An antibody that binds this site on a bacterial RNA-binding protein has to satisfy oily and charged groups side by side. A target loop presents two phenylalanines, then a glutamate, an aspartate and a proline, and the neighbouring strands mix polar side chains with leucines. Covering the rings is generally favourable, but covering the carboxylates and backbone strips away water whose hydrogen bonds need replacing.

The target sequence: MCQMNVVLKKNGGQEKIMENVTHLEVTGEGVLVSTFFEDPKLVKSAWVKSIDFLGGTVTLNKKAADNG

The starting antibody Fv: VH: QVQLVQSGAEVKKPGASVKVSCKASGYLVKYAQINWMRQAPGQGLEWMGWIKFSNGETTYADKFQGRVTFTLDTSISTAYMELSRLRSDDTAVYYCARSYYFNFGRPKYWGQGTLVTVSS VL: DVVMTQSPLSLPVTLGQPASISCRSSQSLLSIYGLNLLHWYLQKPGQSPQLLIYLASNRASGVPDRFSGSGSGTDFTLKISRVEAEDVGVYYCMQTLQEPYTFGQGTKLEIK

This is the structural model for those sequences.
Amino acid sequence: MCQMNVVLKKNGGQEKIMENVTHLEVTGEGVLVSTFFEDPKLVKSAWVKSIDFLGGTVTLNKKAADNG
Amino acid sequence: QVQLVQSGAEVKKPGASVKVSCKASGYLVKYAQINWMRQAPGQGLEWMGWIKFSNGETTYADKFQGRVTFTLDTSISTAYMELSRLRSDDTAVYYCARSYYFNFGRPKYWGQGTLVTVSS
Amino acid sequence: DVVMTQSPLSLPVTLGQPASISCRSSQSLLSIYGLNLLHWYLQKPGQSPQLLIYLASNRASGVPDRFSGSGSGTDFTLKISRVEAEDVGVYYCMQTLQEPYTFGQGTKLEIK
């Protein structure tokens, strides 16, 4: 597994954000993800909860509405 | 909808400067590079360089180094290309095009082109 | 600079027949990721260039499957299985392995 799947944790499960991710960047606005092939996708207000290297999965979580 | 809209055609005399605008819209403009290319009448495409929206970093092809300047106005998502000390062989259609570094920089979304005519 | 050489430069084709365009680079375009940083564009008459094929063999969104790209290293080919009237224009290969990014001279495809 050379490529990662990125999912967003949500009530009762997970939302698939992108498969075959080769670039992940934590930004002030959230988490930016892309493949070599597709335009990037920004998951707003998200942060990296966990990375499962053996399973090839990055799990994102959303910031709470009042994280100030 | 990703769009790039360029400023209108210009007629200039040798020795003058021209500034072409490229208004970028659509998803994630701030993470993009804006490439500039030109095409002389009846000729092929020539890459001039790029500018990153996120930080203003630029790269210029050696041929244009010293004569071309790329700038941004991020408040209106607009990139500019200024070419100075114009010569008649600078007559061309100038294009801006959007790319991403992590997609290996290939220009994907192109503006409509701006004709710059340099004549005495 | 990486020199990109296309052949032929002029390609008259009978409607409905296949067409093939060659692009050669002065050095290998194979990246450390195992991908060839070679792209194909079509410039239809009076229009801006549009991306057809990226990374040698991947069709851009909305590009018909009669277009295909192949090749690796220094030799690349764009094929059109059945030429249609809307395919008329100038085809360019472009490399993004190293700056300055460079284009081939263009191949003008026209219906004879």

Numbering is sequential along each chain. Binder residues are marked VH or VL, and unmarked residues belong to the target. All structures and binding outcomes here are computed estimates, with no measurement behind them. Each mutant is made from, and compared with, the best design so far, called the template.

The first mutant, VL Y54R, replaces a framework tyrosine that rests against target F37. It comes out ahead in the prediction and becomes the template. The arginine still lies against F37, and adds a hydrogen bond to its backbone and a salt bridge to E38. Elsewhere, VH Y101 gains contact with H23, including a hydrogen bond. A flexible side chain may fit beside this loop more easily than a rigid ring, although this comparison cannot separate shape from charge.

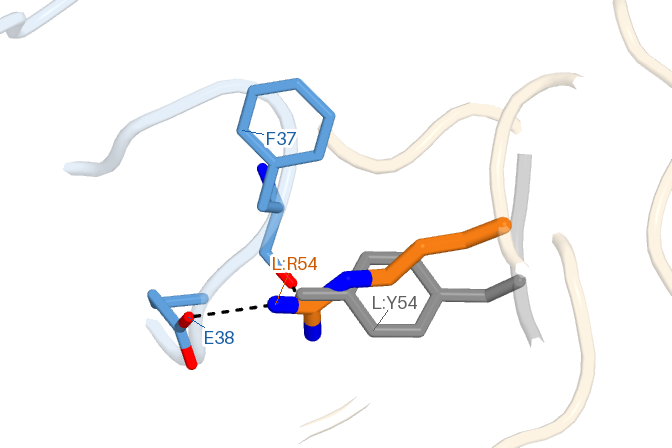
VL Y54R beside target F37 and E38, with the old side chain in gray, the new one in orange and target residues in blue. In every panel, a dashed line is a polar contact in that particular model; the text counts only contacts that most of the models share.

VH N103Q + VH F104L changes two CDR-H3 residues: an asparagine that hydrogen-bonds to the backbone of T35, F36 and E38, and a phenylalanine that touches F36. The mutant is a poorer predicted binder. Both new side chains touch F36, but the glutamine trades the F36 backbone bond for one to S34, and VL R54 loses its salt bridge. Either the longer amide or the smaller hydrophobe could be responsible.

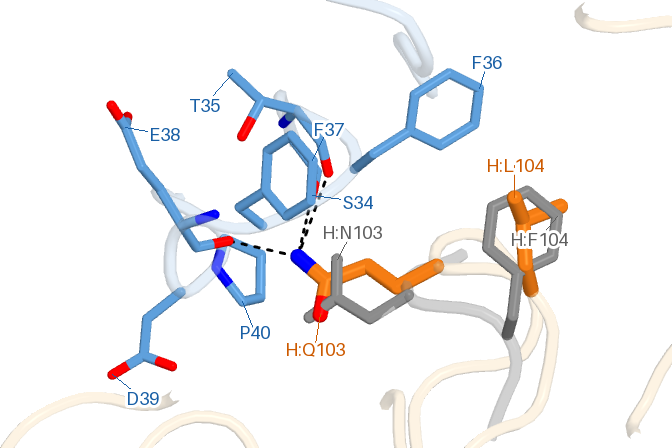
VH N103Q + VH F104L with the target segment from S34 to P40.

VL R54L replaces the arginine that engages F37 and pairs with E38. Predicted binding is about the same, and the template keeps arginine. Leucine retains only the nonpolar contact with F37, so the salt bridge and backbone bond appear dispensable. The earlier gain may owe more to removing tyrosine than to adding a charge.

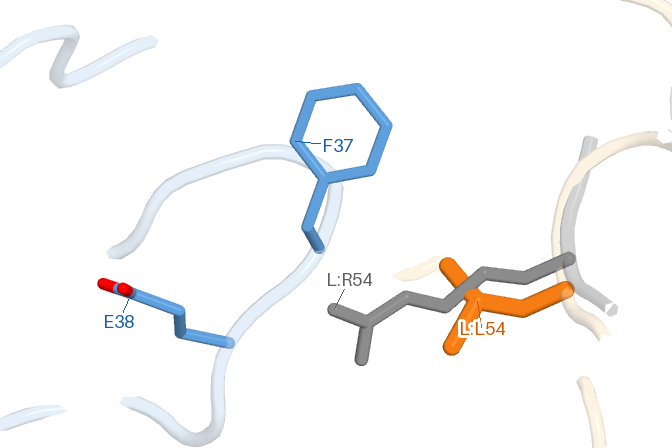
VL R54L beside target F37 and E38.

In VH Y31N + VH Y100V, the first tyrosine lies over T27 and L32 and hydrogen-bonds to E29, while the second touches P40. This pair falls far behind in the prediction. The asparagine only grazes E25, and the valine has no lasting contact. VH Y27 and VH L28 lose part of their hold on the stretch from P40 to L42, while VH V29 and VH R98 pick up contacts. The shorter side chains probably let the interface shift, but their separate shares are unknown.

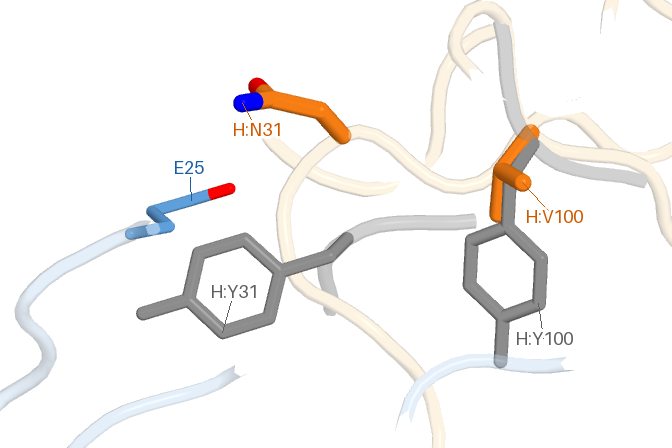
VH Y31N + VH Y100V near target E25, with the old binder laid onto the new pose.

VH R106L + VH Y109F + VL Y33P alters several partners of the target loop. The arginine hydrogen-bonds to the backbone of F36 and F37, VH Y109 hydrogen-bonds to D39, and VL Y33 leans on F36. The mutant is predicted to bind far worse. It cannot be placed reliably on the target, so its contacts are unknown. Leucine and phenylalanine side chains cannot donate hydrogen bonds, and proline may distort CDR-L1; any of these could contribute.

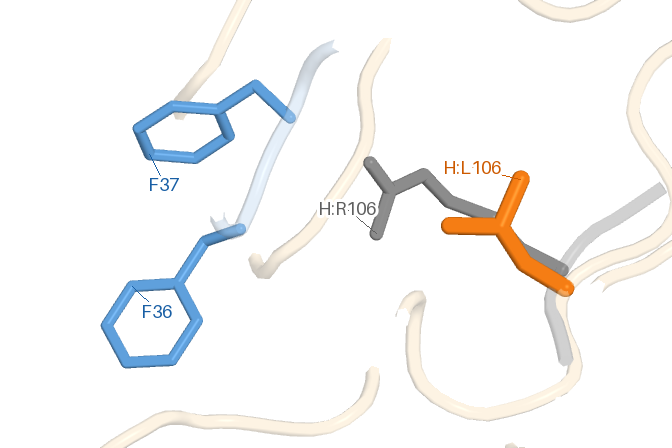
VH R106L with target F36 and F37.

VH L28T + VL R54Y + VL Y101H changes a leucine spanning P40, K41 and L42, the arginine at F37 and E38, and a CDR-L3 tyrosine with no persistent contact. The prediction puts it behind the template. Threonine reaches only P40, VH Y27 loses its bond to the L42 backbone, and the restored tyrosine merely touches F37. The histidine also finds no stable partner. Reduced nonpolar coverage is a plausible cost, but the return of VL Y54 could be enough by itself.

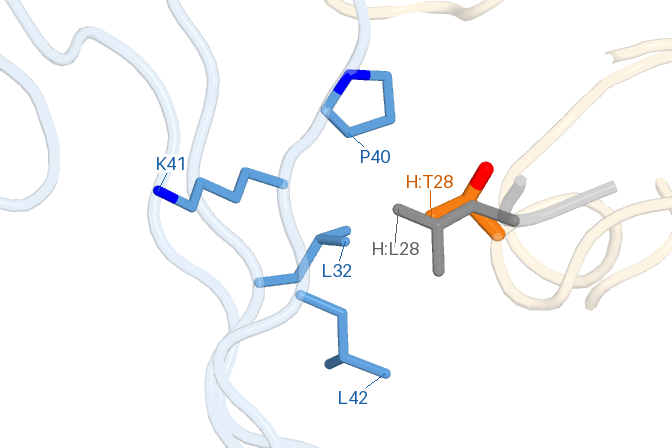
VH L28T with target L32, P40, K41 and L42.

VH N103F changes only the asparagine that bonds to the backbone of T35, F36 and E38. The result is a poorer predicted binder. Phenylalanine meets F36 but makes none of those bonds, and VH Y101 switches its hydrogen bond from H23 to E25. Taken with the glutamine mutant, this suggests that a compact polar residue fits here better than a larger one.

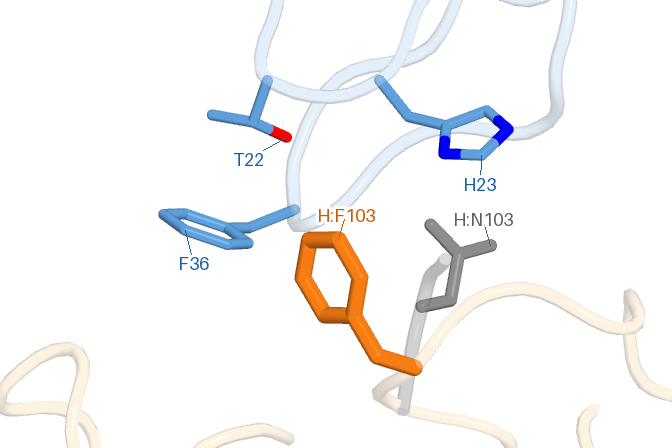
VH N103F near target T22, H23 and F36, with the old binder laid onto the new pose.

VH S54R + VL L37V substitutes residues in CDR-H2 and CDR-L1, neither of which touches the target consistently. The mutant is predicted to bind better, and both substitutions enter the template. The arginine forms a salt bridge with E25, while the valine remains out of steady contact. Reaching a carboxylate too distant for serine is an attractive explanation, but an indirect effect of the valine cannot be excluded.

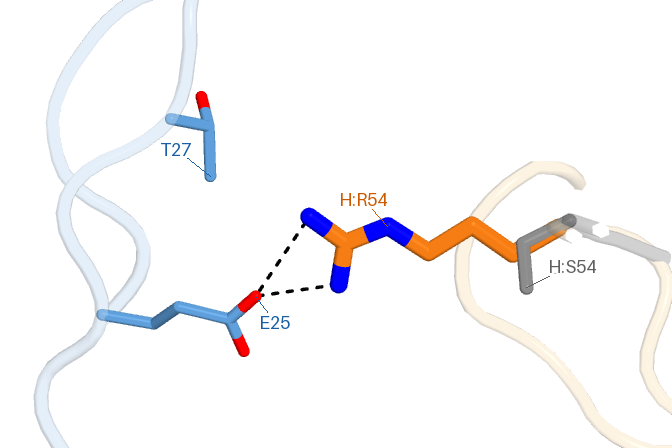
VH S54R with target E25 and T27.

VH L28V + VH Y100F + VH R106S changes the leucine along P40, K41 and L42, the tyrosine over D39 and P40, and the arginine at the F36 and F37 backbone. It comes out far behind in the prediction. Valine and phenylalanine preserve their predecessors' contacts, but serine no longer engages the target. VH N103 also loses its bonds to the T35 and F36 backbone, and VH Y27 its bond to L42. Loss of the arginine's long, hydrogen-donating side chain is the likeliest cause, though it is not isolated.

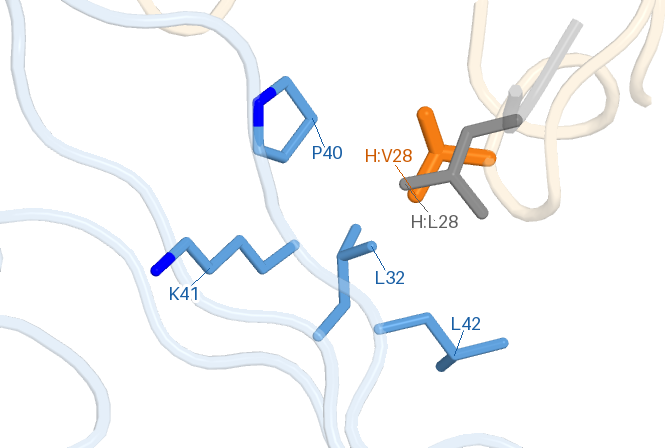
VH L28V with target L32, P40, K41 and L42.

VH Y100M + VH F102N replaces two CDR-H3 rings, one against D39 and P40 and the other against H23, L32, S34 and P40. The prediction is essentially level, and the template stays. Methionine takes over the tyrosine's contacts, and asparagine touches H23 and hydrogen-bonds to S34. VH Y101 now covers L32 and P40, which may compensate for the missing phenylalanine.

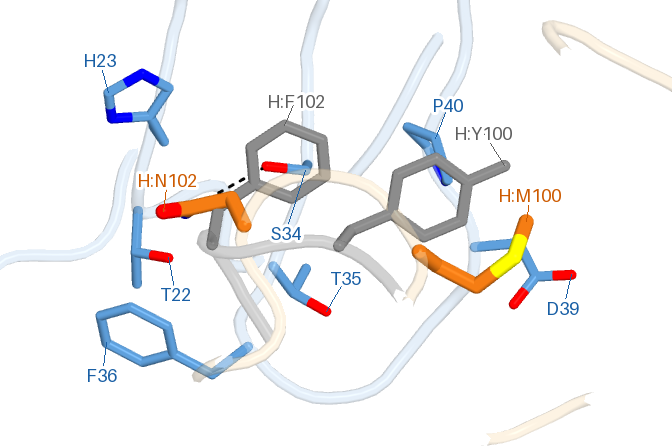
VH Y100M + VH F102N with target T22, H23, S34, T35, F36, D39 and P40.

VH K30N removes a CDR-H1 lysine that forms a salt bridge with E29. This mutant is predicted to bind about as well as the template and is not carried forward. The asparagine finds no lasting partner. The ion pair probably contributes little, as often happens when water competes effectively for both charges.

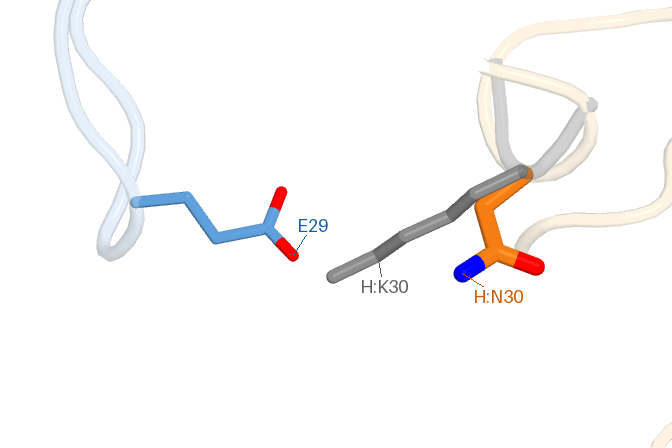
VH K30N beside target E29.

VH Y101P + VH F104P + VL R54Y changes the tyrosine bonded to H23, the phenylalanine against F36 and the arginine at F37 and E38. It is a far poorer predicted binder. VH P104 still touches F36, but VH P101 makes no stable contact, and VL Y54 keeps the F37 interactions without the salt bridge. Two prolines may constrain CDR-H3 unfavourably, on top of any cost from the tyrosine, but neither can be blamed individually.

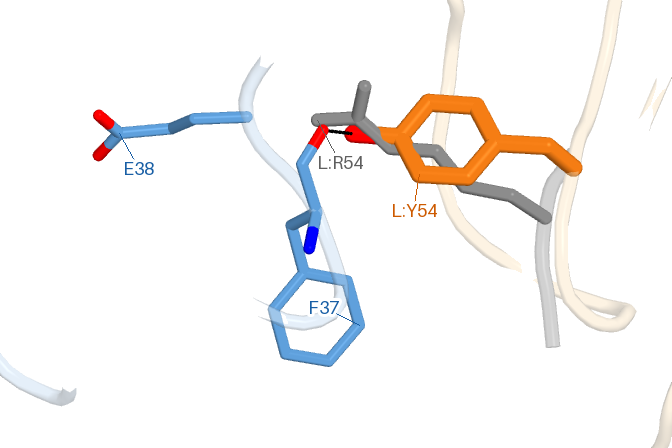
VL R54Y, one of this mutant's three substitutions, with target F37 and E38.

VL R54Y alone exchanges that same arginine, with its bonds to the F37 backbone and to E38, for the starting residue. The mutant is predicted to bind worse. Tyrosine keeps only the nonpolar contact with F37, and VH N103 loses its bonds to the T35 and F36 backbone. Since leucine is tolerated here without polar contacts, the bulk or rigidity of the ring is the more likely problem.

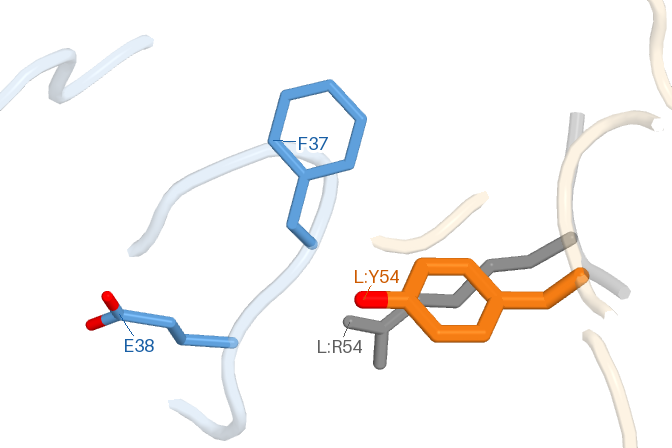
VL R54Y beside target F37 and E38.

VH K30N + VH R54L + VH F102M replaces the salt-bridge partners of E29 and E25, together with the ring against H23, L32, S34 and P40. It comes out roughly even in the prediction, leaving the template unchanged. Both salt bridges disappear, and methionine touches only H23 and P40. Unless methionine offsets a loss, neither ion pair matters much, which cautions against crediting VH R54 alone for the earlier gain.

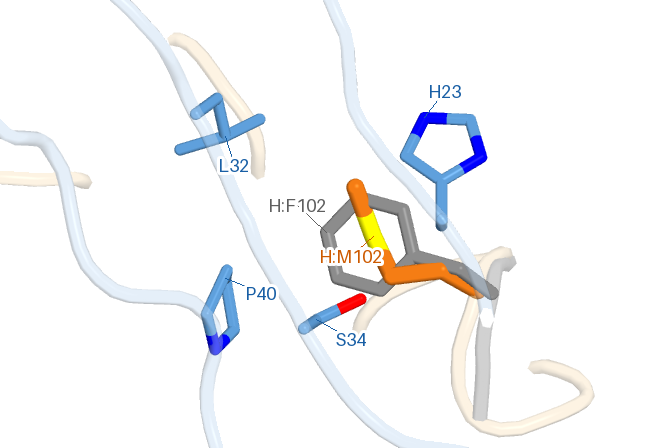
VH F102M with target H23, L32, S34 and P40.

VH F102N changes only that phenylalanine, which spans H23, L32, S34 and P40. Predicted binding hardly moves, and the template is retained. Asparagine touches just H23, while VL L55 gains contact with F36. The broad contact of the ring seems to be worth less than its appearance suggests.

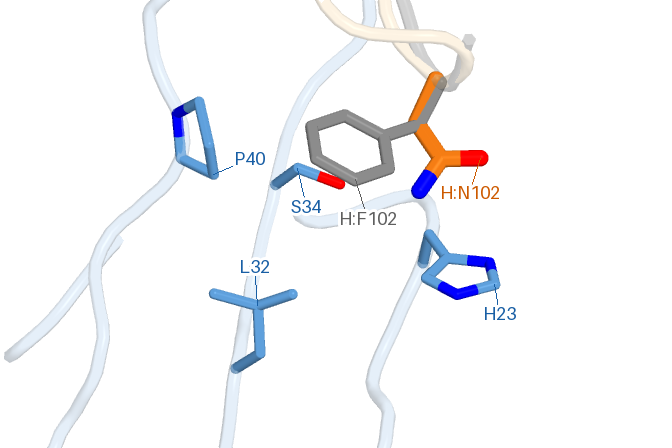
VH F102N with target H23, L32, S34 and P40.

VH Y100A + VH Y101P + VH F102Y rewrites three consecutive aromatic residues. The first touches D39 and P40, the second bonds to H23, and the third covers H23, L32, S34 and P40. The mutant is a better predicted binder, and all three substitutions pass into the template. Alanine and proline both sit against P40, while the new tyrosine touches H23 and S34 and hydrogen-bonds to E25. The smaller residues may let the loop settle around P40 as the added hydroxyl reaches the carboxylate, though the gain can be assigned only to the set. VH N103 loses its bonds to the target backbone, so these are apparently unnecessary in this arrangement.

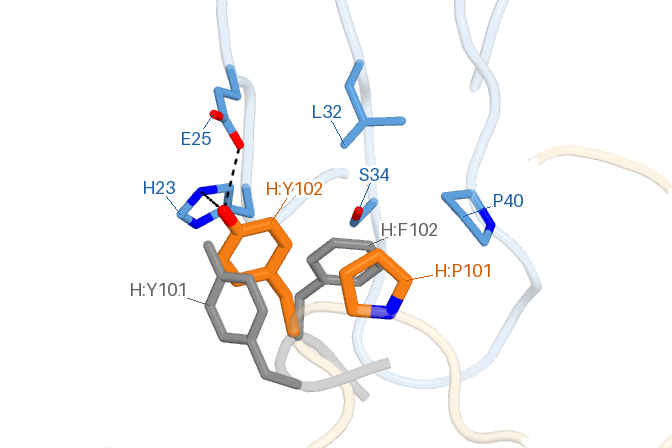
VH Y101P + VH F102Y with target H23, E25, L32, S34 and P40.

VL N58I replaces a CDR-L2 asparagine that borders F37. It comes out behind in the prediction. Isoleucine also touches F37, and VL L35 gains contact with the same ring, so the contacts do not explain the decline.

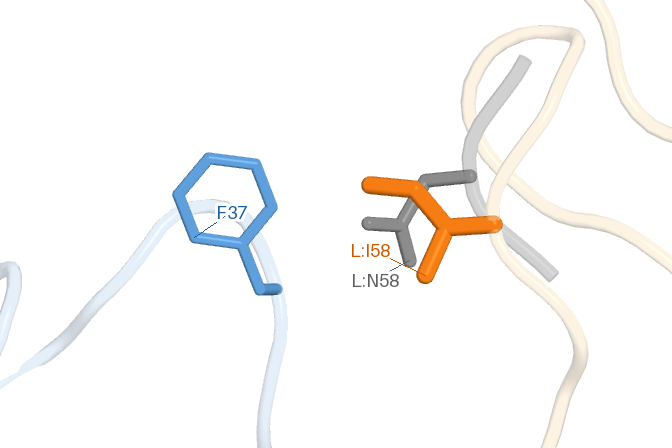
VL N58I beside target F37.

The best design overall is therefore VH S54R + VH Y100A + VH Y101P + VH F102Y + VL L37V + VL Y54R. It is predicted to bind far better than the start, and its interface is modelled with moderate confidence.

Its sequence: VH: QVQLVQSGAEVKKPGASVKVSCKASGYLVKYAQINWMRQAPGQGLEWMGWIKFRNGETTYADKFQGRVTFTLDTSISTAYMELSRLRSDDTAVYYCARSAPYNFGRPKYWGQGTLVTVSS VL: DVVMTQSPLSLPVTLGQPASISCRSSQSLLSIYGLNVLHWYLQKPGQSPQLLIRLASNRASGVPDRFSGSGSGTDFTLKISRVEAEDVGVYYCMQTLQEPYTFGQGTKLEIK

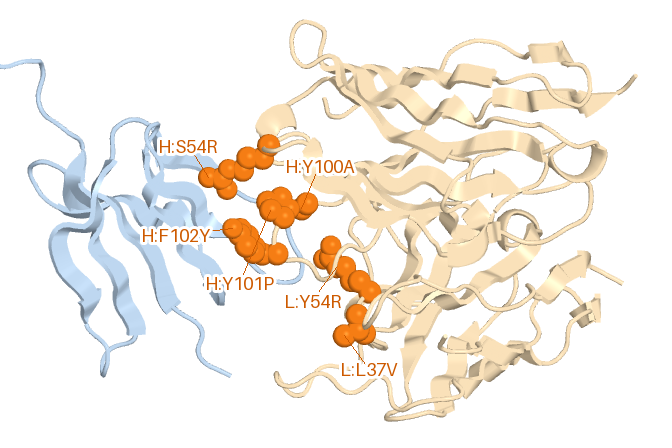
The final complex, with the target in pale blue, the binder in pale orange and side chains that differ from the start as orange spheres.

The predictions favour a binder that surrounds target F36 and F37 while supplying polar partners to the same loop. VH F104, VL Y33 and VL L35 cover F36, and VL R54, VL L55 and VL N58 flank F37. VH R106 donates hydrogen bonds to the loop backbone, and VH K108 and VH Y109 meet D39. Beyond it, the large side chains of VH Y27, VH L28 and VH Y31 cover L32 and the stretch from P40 to L42. Mutants lacking VH R106 or VH Y31 fall far behind in the prediction, although always with other substitutions present.

The predictions also favour arginine or leucine at VL 54, a compact asparagine at VH 103, and the combination of alanine, proline and tyrosine at VH 100 to 102, facing P40, H23 and E25. The salt bridges to E25, E29 and E38 appear optional. They disfavour tyrosine at VL 54, phenylalanine at VH 103 and isoleucine at VL 58. Each of these touches a target phenylalanine, so placing a hydrophobic side chain beside those rings is not in itself enough to improve predicted binding.